Recognition of RaiA by a helical minibinder

The target is the ribosome-associated translation inhibitor RaiA from Gemmatimonadetes, possibly a single domain of it. The binder has 73 residues.

Target sequence: MRTIVTARNTDVSDIREIIEARFTNLTRFEPRASKAEIVFTGEKTQVRAAAVISVDRARPVHGEAAGPDARTALDRLADKLGNQLRRNHDRYNEHSAPPMDELFGNPFEAGGEAG

Starting binder: QSLEELDYEGPSEYYPFFAILRAREERGDDVRDVLEDAVEFLEEFLGEEIEDEETRRNAEEALAFFRRRLAAQ

Here is the predicted structure of the unmutated complex.
Amino acid sequence: MRTIVTARNTDVSDIREIIEARFTNLTRFEPRASKAEIVFTGEKTQVRAAAVISVDRARPVHGEAAGPDARTALDRLADKLGNQLRRNHDRYNEHSAPPMDELFGNPFEAGGEAG
Amino acid sequence: QSLEELDYEGPSEYYPFFAILRAREERGDDVRDVLEDAVEFLEEFLGEEIEDEETRRNAEEALAFFRRRLAAQ
Repeated sequence: MRTIVTARNTDVSDIREIIEARFTNLTRFEPRASKAEIVFTGEKTQVRAAAVISVDRARPVHGEAAGPDARTALDRLADKLGNQLRRNHDRYNEHSAPPMDELFGNPFEAGGEAG
Repeated sequence: QSLEELDYEGPSEYYPFFAILRAREERGDDVRDVLEDAVEFLEEFLGEEIEDEETRRNAEEALAFFRRRLAAQ
């Protein structure tokens, strides 16, 4: 997946490899994710991150998040986009076979709540 | 400049399109595909029932803005 990162009023060069790795990891949920554009904007007391992910033959996925620093904003944004990609992927699969995680539950949640 | 007025007022549902558009324009990059994606999203967003009138009007204004920019390409 191609990743284009822009920063406004903030410097993210020290986490650029982390940004690229977090976004590339999202292809686990949607292999057709082909390009991500990410903008970080520095504000008075926070950093805002926004992105659009292009998905081949499908609608793009987009989102935004904020945090006290760029790394926190990145983590929150990547989580939101991952949830979106998972939901869209389940829809295309028509729910004909539930994912194994749904059949067995999350391992640490099953240990804590299955009782 | 005028993006800042729409950007700070707009809901988070389409803020990413403004942010990417601004970044590309400042670099002089092609904006056609981001404008097309924004228009498509907003057409679908407005195709659903929106209970809040302010939300609908803000989305309609954003759609008109992106359409105008796309036509100028």

The site lies mainly on beta strands. It combines the target's nonpolar Val39, Ala50 and Val52 with its polar Thr6 and His62 and its charged Arg8, Glu37, Arg48 and Glu64; a loop adds Arg59 and Pro60.

All structures and binding outcomes here come from computation, not measurement. Each candidate carries swaps in the binder and is compared with the working design, the best so far, which it replaces only by outranking it. Residues belong to the binder unless assigned to the target.

The first candidate, with Tyr15Leu, Pro16Phe and Ile20Tyr, is predicted to bind far worse. The original residues, all on the second helix, cover target Ala50, Val52 and their neighbours. No reliable complex emerges, perhaps because the new rings need too much room.

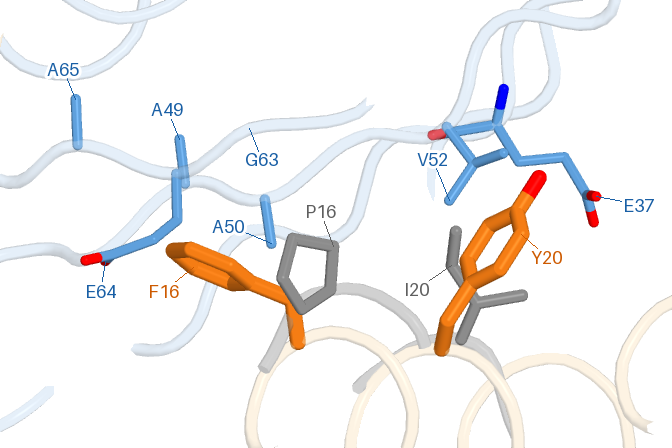
Pro16Phe and Ile20Tyr overlaid on the earlier pose near target Glu37, Ala50 and Val52, with old side chains gray, new ones orange and target residues blue. These views use one predicted model apiece and draw its polar contacts as dashes; the description keeps to bonds found in a majority of the models.

Pro16Ser with Glu26Trp is inferior by the score. Serine hydrogen-bonds to target His62 but gives up proline's packing against target Ala50 and Gly63. Tryptophan trades a salt bridge to target Arg8 for contact with target Thr6. Either loss could be responsible.

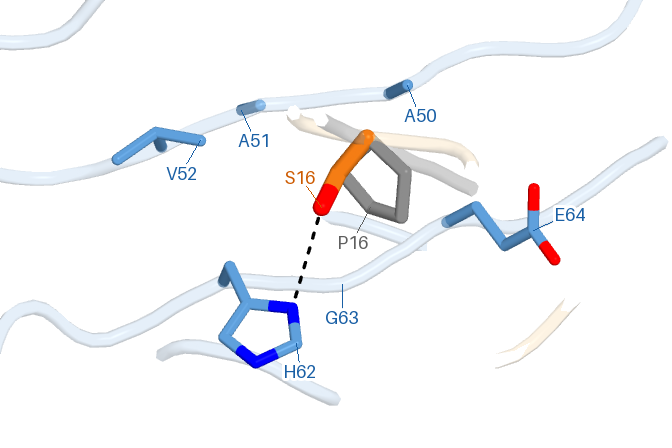
Pro16Ser beside target Ala50, His62 and Gly63.

Pairing Ile20Tyr with Arg27Lys makes binding far less likely, by the model. Ile20 rests on target Glu37, Ala51 and Val52, and Arg27 hydrogen-bonds to target Thr6. The candidate cannot be placed with confidence, so suspicion again falls on tyrosine's bulk.

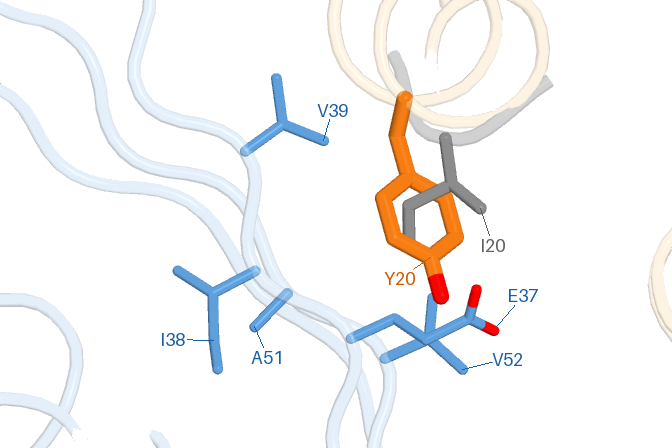
Ile20Tyr overlaid on the earlier pose near target Glu37, Val39 and Val52.

With Tyr15Trp and Phe41Tyr, predicted binding is worse. Tryptophan keeps tyrosine's contacts with target Arg48 and Glu64 but misses target Ala50, suggesting a poorer fit. Position 41 still meets target His62, while Asp33 loses its salt bridge to target Lys35.

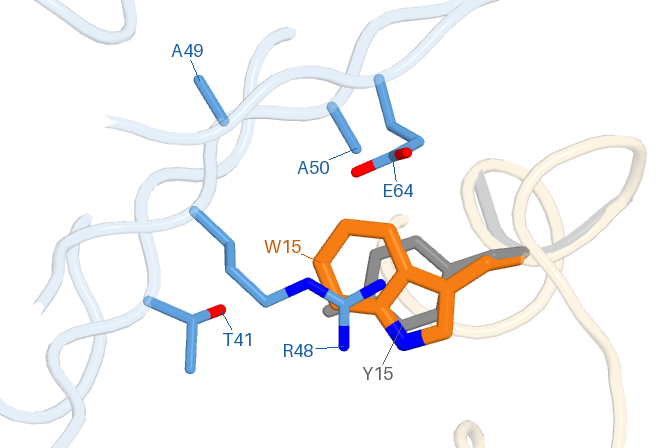
Tyr15Trp among target Arg48, Ala50 and Glu64.

Pro11Asn with Asp37Tyr is predicted to bind better and becomes the working design. On the third helix, Asp37 touches only target Pro60; tyrosine spreads over target Val52, Pro60 and His62, hydrogen-bonding to that histidine and the proline's backbone. A ring with a polar tip probably suits this mixed surface, offsetting the loss of Asp33's salt bridge. Loop position 11 has no lasting contact either way.

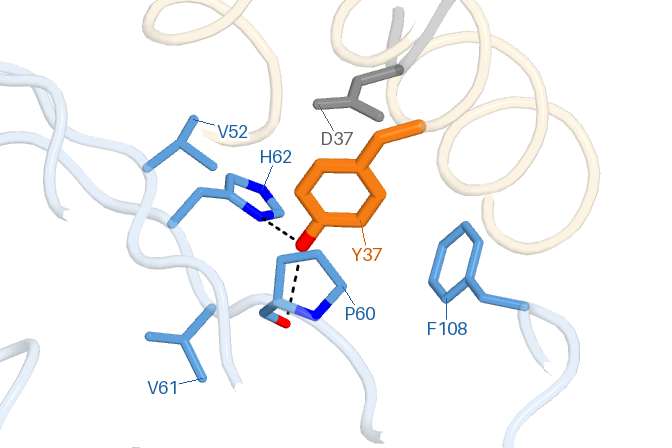
Asp37Tyr beside target Val52, Pro60 and His62.

Glu13Thr and Pro16Lys give a candidate far inferior by the score. The binder shifts, and both position 13 and Tyr37 lose hydrogen bonds to target His62. Lysine gains a backbone hydrogen bond to target Glu64 but leaves target Ala50, a spot that seems ill suited to a long, charged chain.

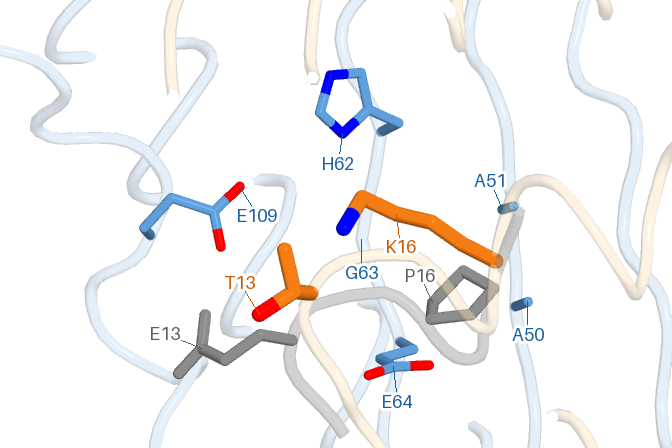
Pro16Lys and Glu13Thr near target Ala50, His62 and Glu64.

Together, Glu13His, Glu26Leu and Glu44Asp are predicted to bind far worse. Position 13 retains its backbone hydrogen bond to target His62, and position 44 its salt bridge to target Arg59. The clearest loss is at 26, where uncharged leucine only grazes target Arg8, so the missing ion pair is a plausible cause.

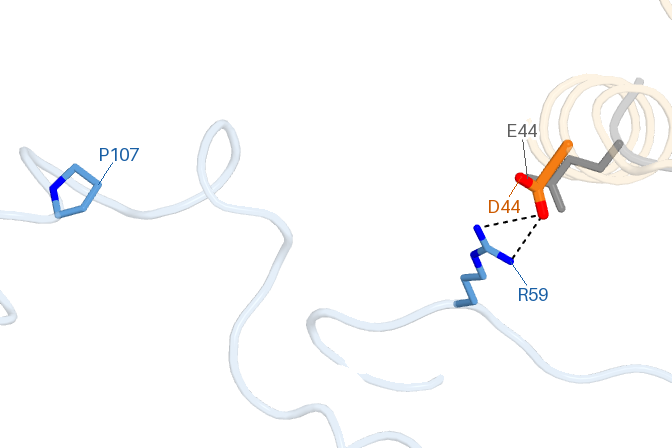
Glu44Asp beside target Arg59.

By the model, Tyr15Asn with Ala23Met is far less likely to bind. Methionine extends position 23's reach from target Thr6 to target Val39, and Asp7 pairs with target Arg48. Asparagine, however, loses target Ala50 and scarcely reaches tyrosine's other partners, which may outweigh those gains.

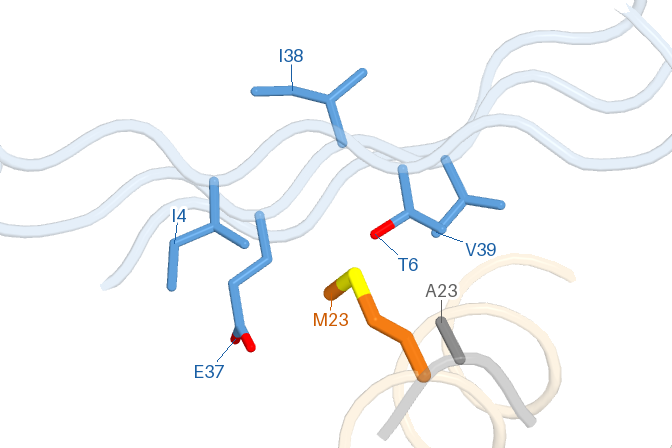
Ala23Met near target Thr6 and Val39.

The candidate carrying Asp7Met, Ile20Thr and Val39Ile is superior by the score, and all three swaps carry forward. The smaller, polar threonine lies against target Glu37 as isoleucine does, while positions 7 and 39 make no stable contact. The binder moves, costing Tyr37 its hydrogen bonds and its contact with target Val52. These contacts do not explain the gain.

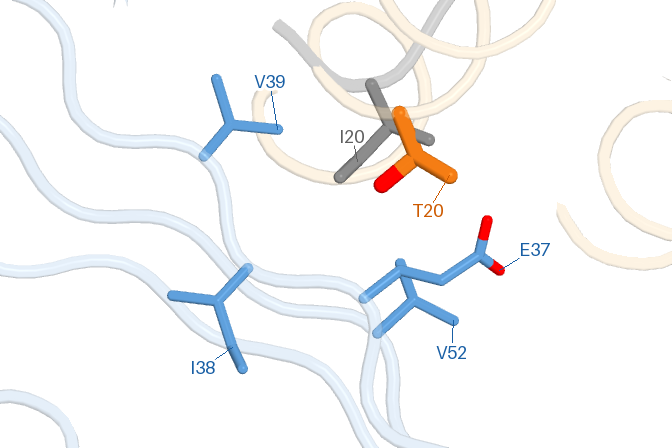
Ile20Thr beside target Glu37 and Val52.

Phe41Trp, Glu48Arg and Ile50Val leave predicted binding about the same, so the working design stands. Either ring at 41 lies on target His62, and the two loop positions stay out of the interface. In a shifted pose, Thr20 and Tyr37 replace Phe17 on target Val52 without evident benefit.

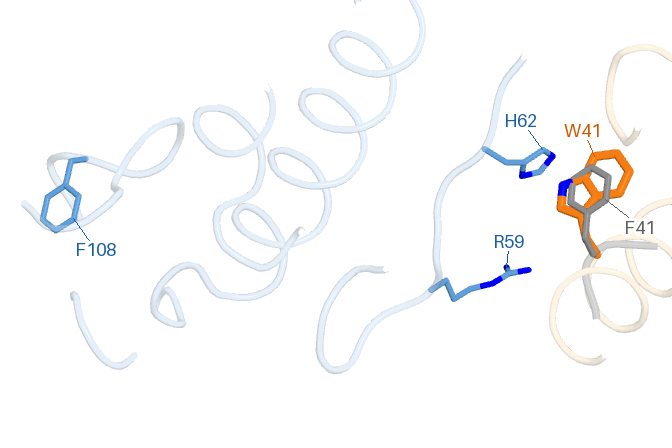
Phe41Trp near target Arg59 and His62.

Combining Pro16Tyr, Arg27Phe and Glu40Gln makes binding far less likely, by the model. The swaps remove the compact proline and the charges that pair Arg27 with target Glu37 and Glu40 with target Arg59. Without a dependable pose, the cause remains open.

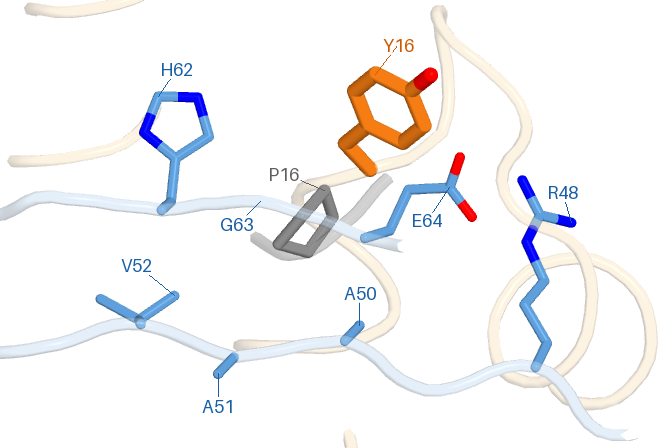
Pro16Tyr overlaid on the earlier pose near target Ala50, His62 and Gly63.

Tyr15Lys with Glu40Ala is far inferior by the score. Lysine puts a positive charge beside target Arg48, where tyrosine offers a flat ring, and alanine cannot pair with target Arg59. Repulsion and lost contact may both contribute.

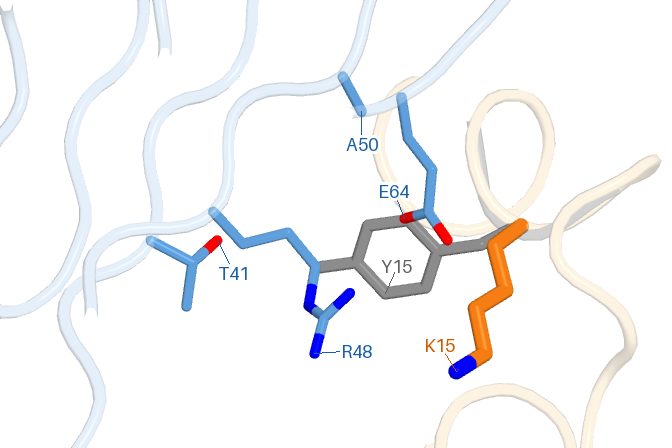
Tyr15Lys among target Arg48, Ala50 and Glu64.

For Arg22Ile with Glu51Ala, the prediction is worse binding. Arg22 lies against target Arg8 despite their like charges, whereas isoleucine hardly reaches it. Loop position 51 has no stable contact, so the long side chain's packing may be worth more than relief from repulsion.

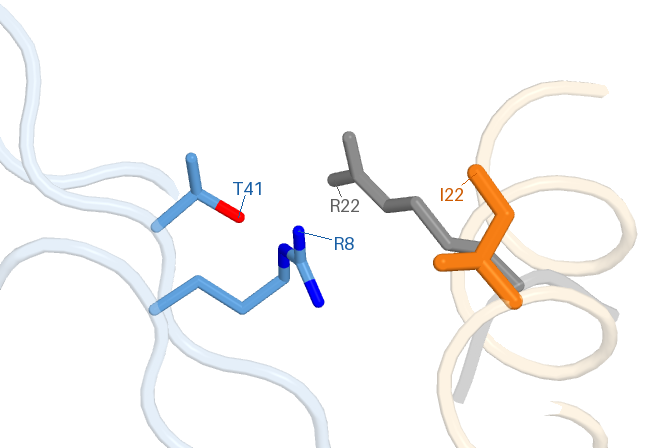
Arg22Ile near target Arg8 and Thr41.

A candidate with Pro16Leu, Arg27Ile and Phe41Tyr is predicted to bind far worse. It yields no trustworthy complex. Leucine may crowd proline's place on target Ala50 and Gly63, and isoleucine cannot supply arginine's polar links to target Thr6 and Glu37.

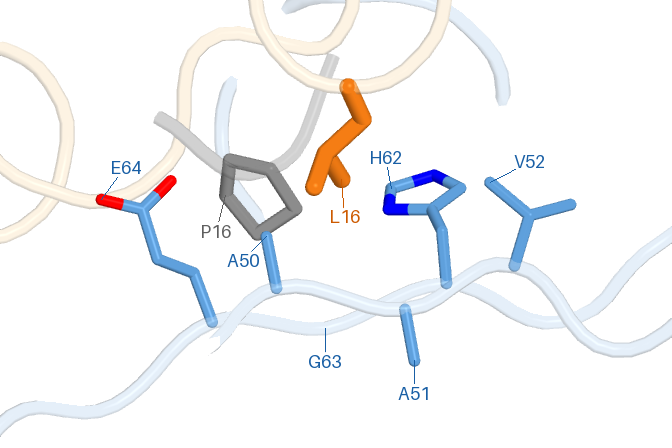
Pro16Leu beside target Ala50, His62 and Gly63.

Val34Ile with Phe45Glu is more likely to bind, by the model, and becomes the working design. One carbon larger than valine, isoleucine now reaches target Val52, where Thr20 and Tyr37 also settle as Phe17 withdraws. Tyr15 gains a hydrogen bond to target Thr41, while Glu13 loses its own to target His62. Fuller burial of the target valine may explain the gain, though position 45, without steady contact, could act indirectly.

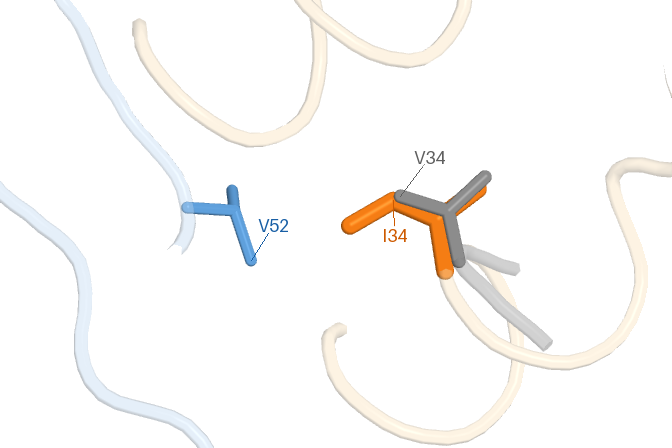
Val34Ile beside target Val52.

With Glu4Gln, Ala19Gly and Arg22Lys, the candidate is far inferior by the score. Lysine preserves the contact with target Arg8, and position 4 loses only a glancing one. Glycine nearly lets go of target Val39 and tends to destabilize helices, making it the likeliest cause.

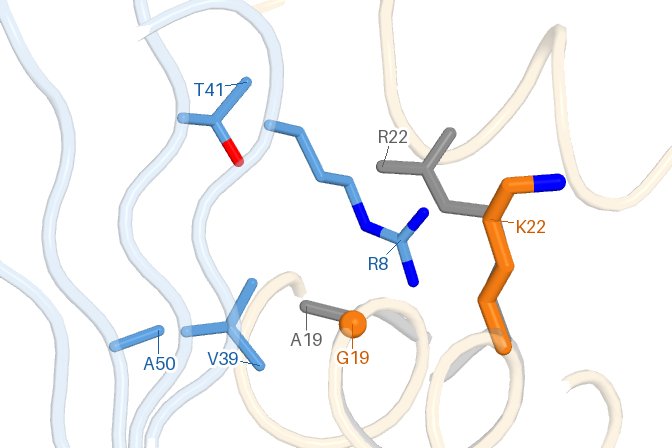
Arg22Lys and Ala19Gly near target Arg8 and Val39.

Pro16Thr with Arg27His is predicted to bind worse. Threonine stays on target Ala50 and His62 and hydrogen-bonds to the backbone of target Gly63. The shorter histidine loses arginine's bonds to target Thr6 and Glu37, which may be the greater cost.

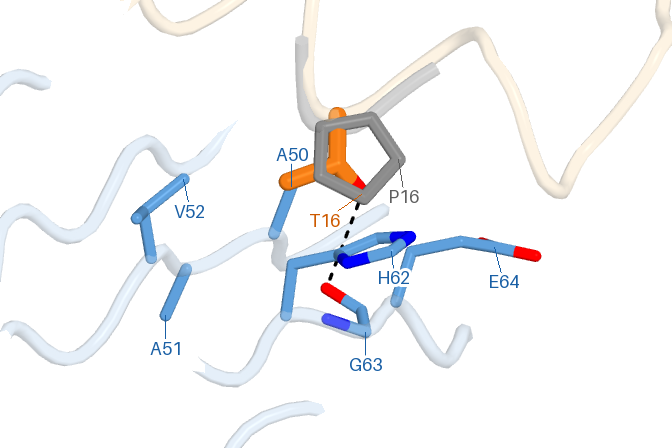
Pro16Thr beside target Ala50, His62 and Gly63.

Tyr8Asp, Pro16Trp and Glu44Asp make binding far less likely, by the model. Tryptophan lies on target Val52 and His62, leaving target Ala50, Gly63 and Glu64, as though too large for proline's place. Asp44 loses the salt bridge to target Arg59, and position 8 its faint contacts with target Thr41 and Glu43.

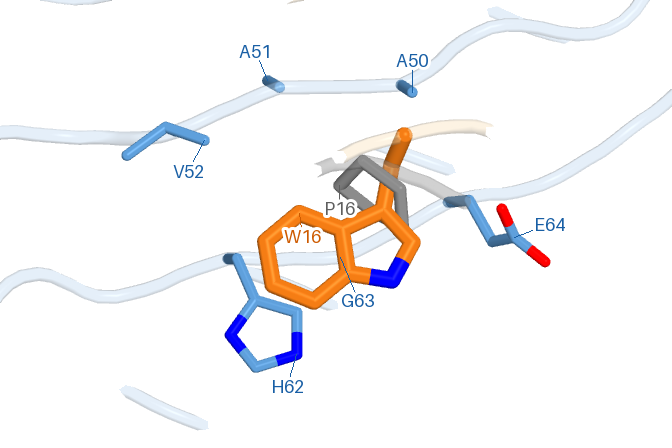
Pro16Trp near target Ala50, Val52 and His62.

The best design overall carries Asp7Met, Pro11Asn, Ile20Thr, Val34Ile, Asp37Tyr, Val39Ile and Phe45Glu, and is predicted to bind far better than the start, with a confidently modelled interface.

Final binder: QSLEELMYEGNSEYYPFFATLRAREERGDDVRDILEYAIEFLEEELGEEIEDEETRRNAEEALAFFRRRLAAQ

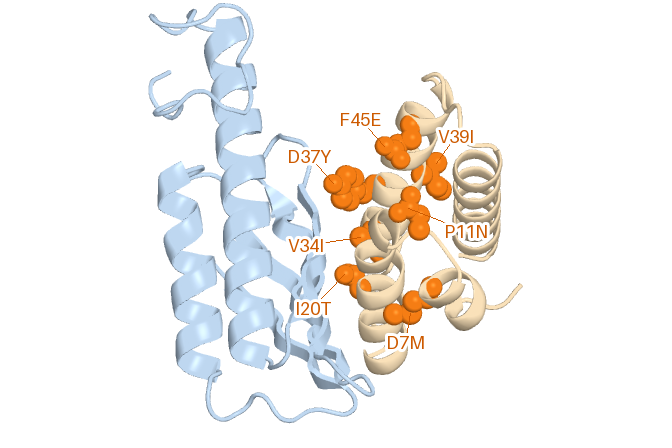
The final complex, with the target pale blue, the binder pale orange and side chains that differ from the start as orange spheres.

The predictions favor a second helix that sits close against the target's strands, although no swap is tested alone and each preference is an inference. Compact Pro16, Ala19 and Thr20 cover target Ala50, Val39 and Val52, respectively, while Tyr15 supplies a ring beside target Arg48 and a hydrogen bond to target Thr41. On the third helix, they favor aliphatic Ile34 on target Val52, hydrogen-bonding Tyr37 across target Pro60 and His62, and an aromatic ring at 41.

Around this core, the favored side chains are long and charged: Arg22 and Glu26 at target Arg8, Arg24 and Arg27 at target Glu37, and Glu44 at target Arg59. The predictions argue against bulk at 16, tyrosine at 20, glycine at 19, replacing Tyr15, and giving up the salt bridges of Glu26 or Arg27.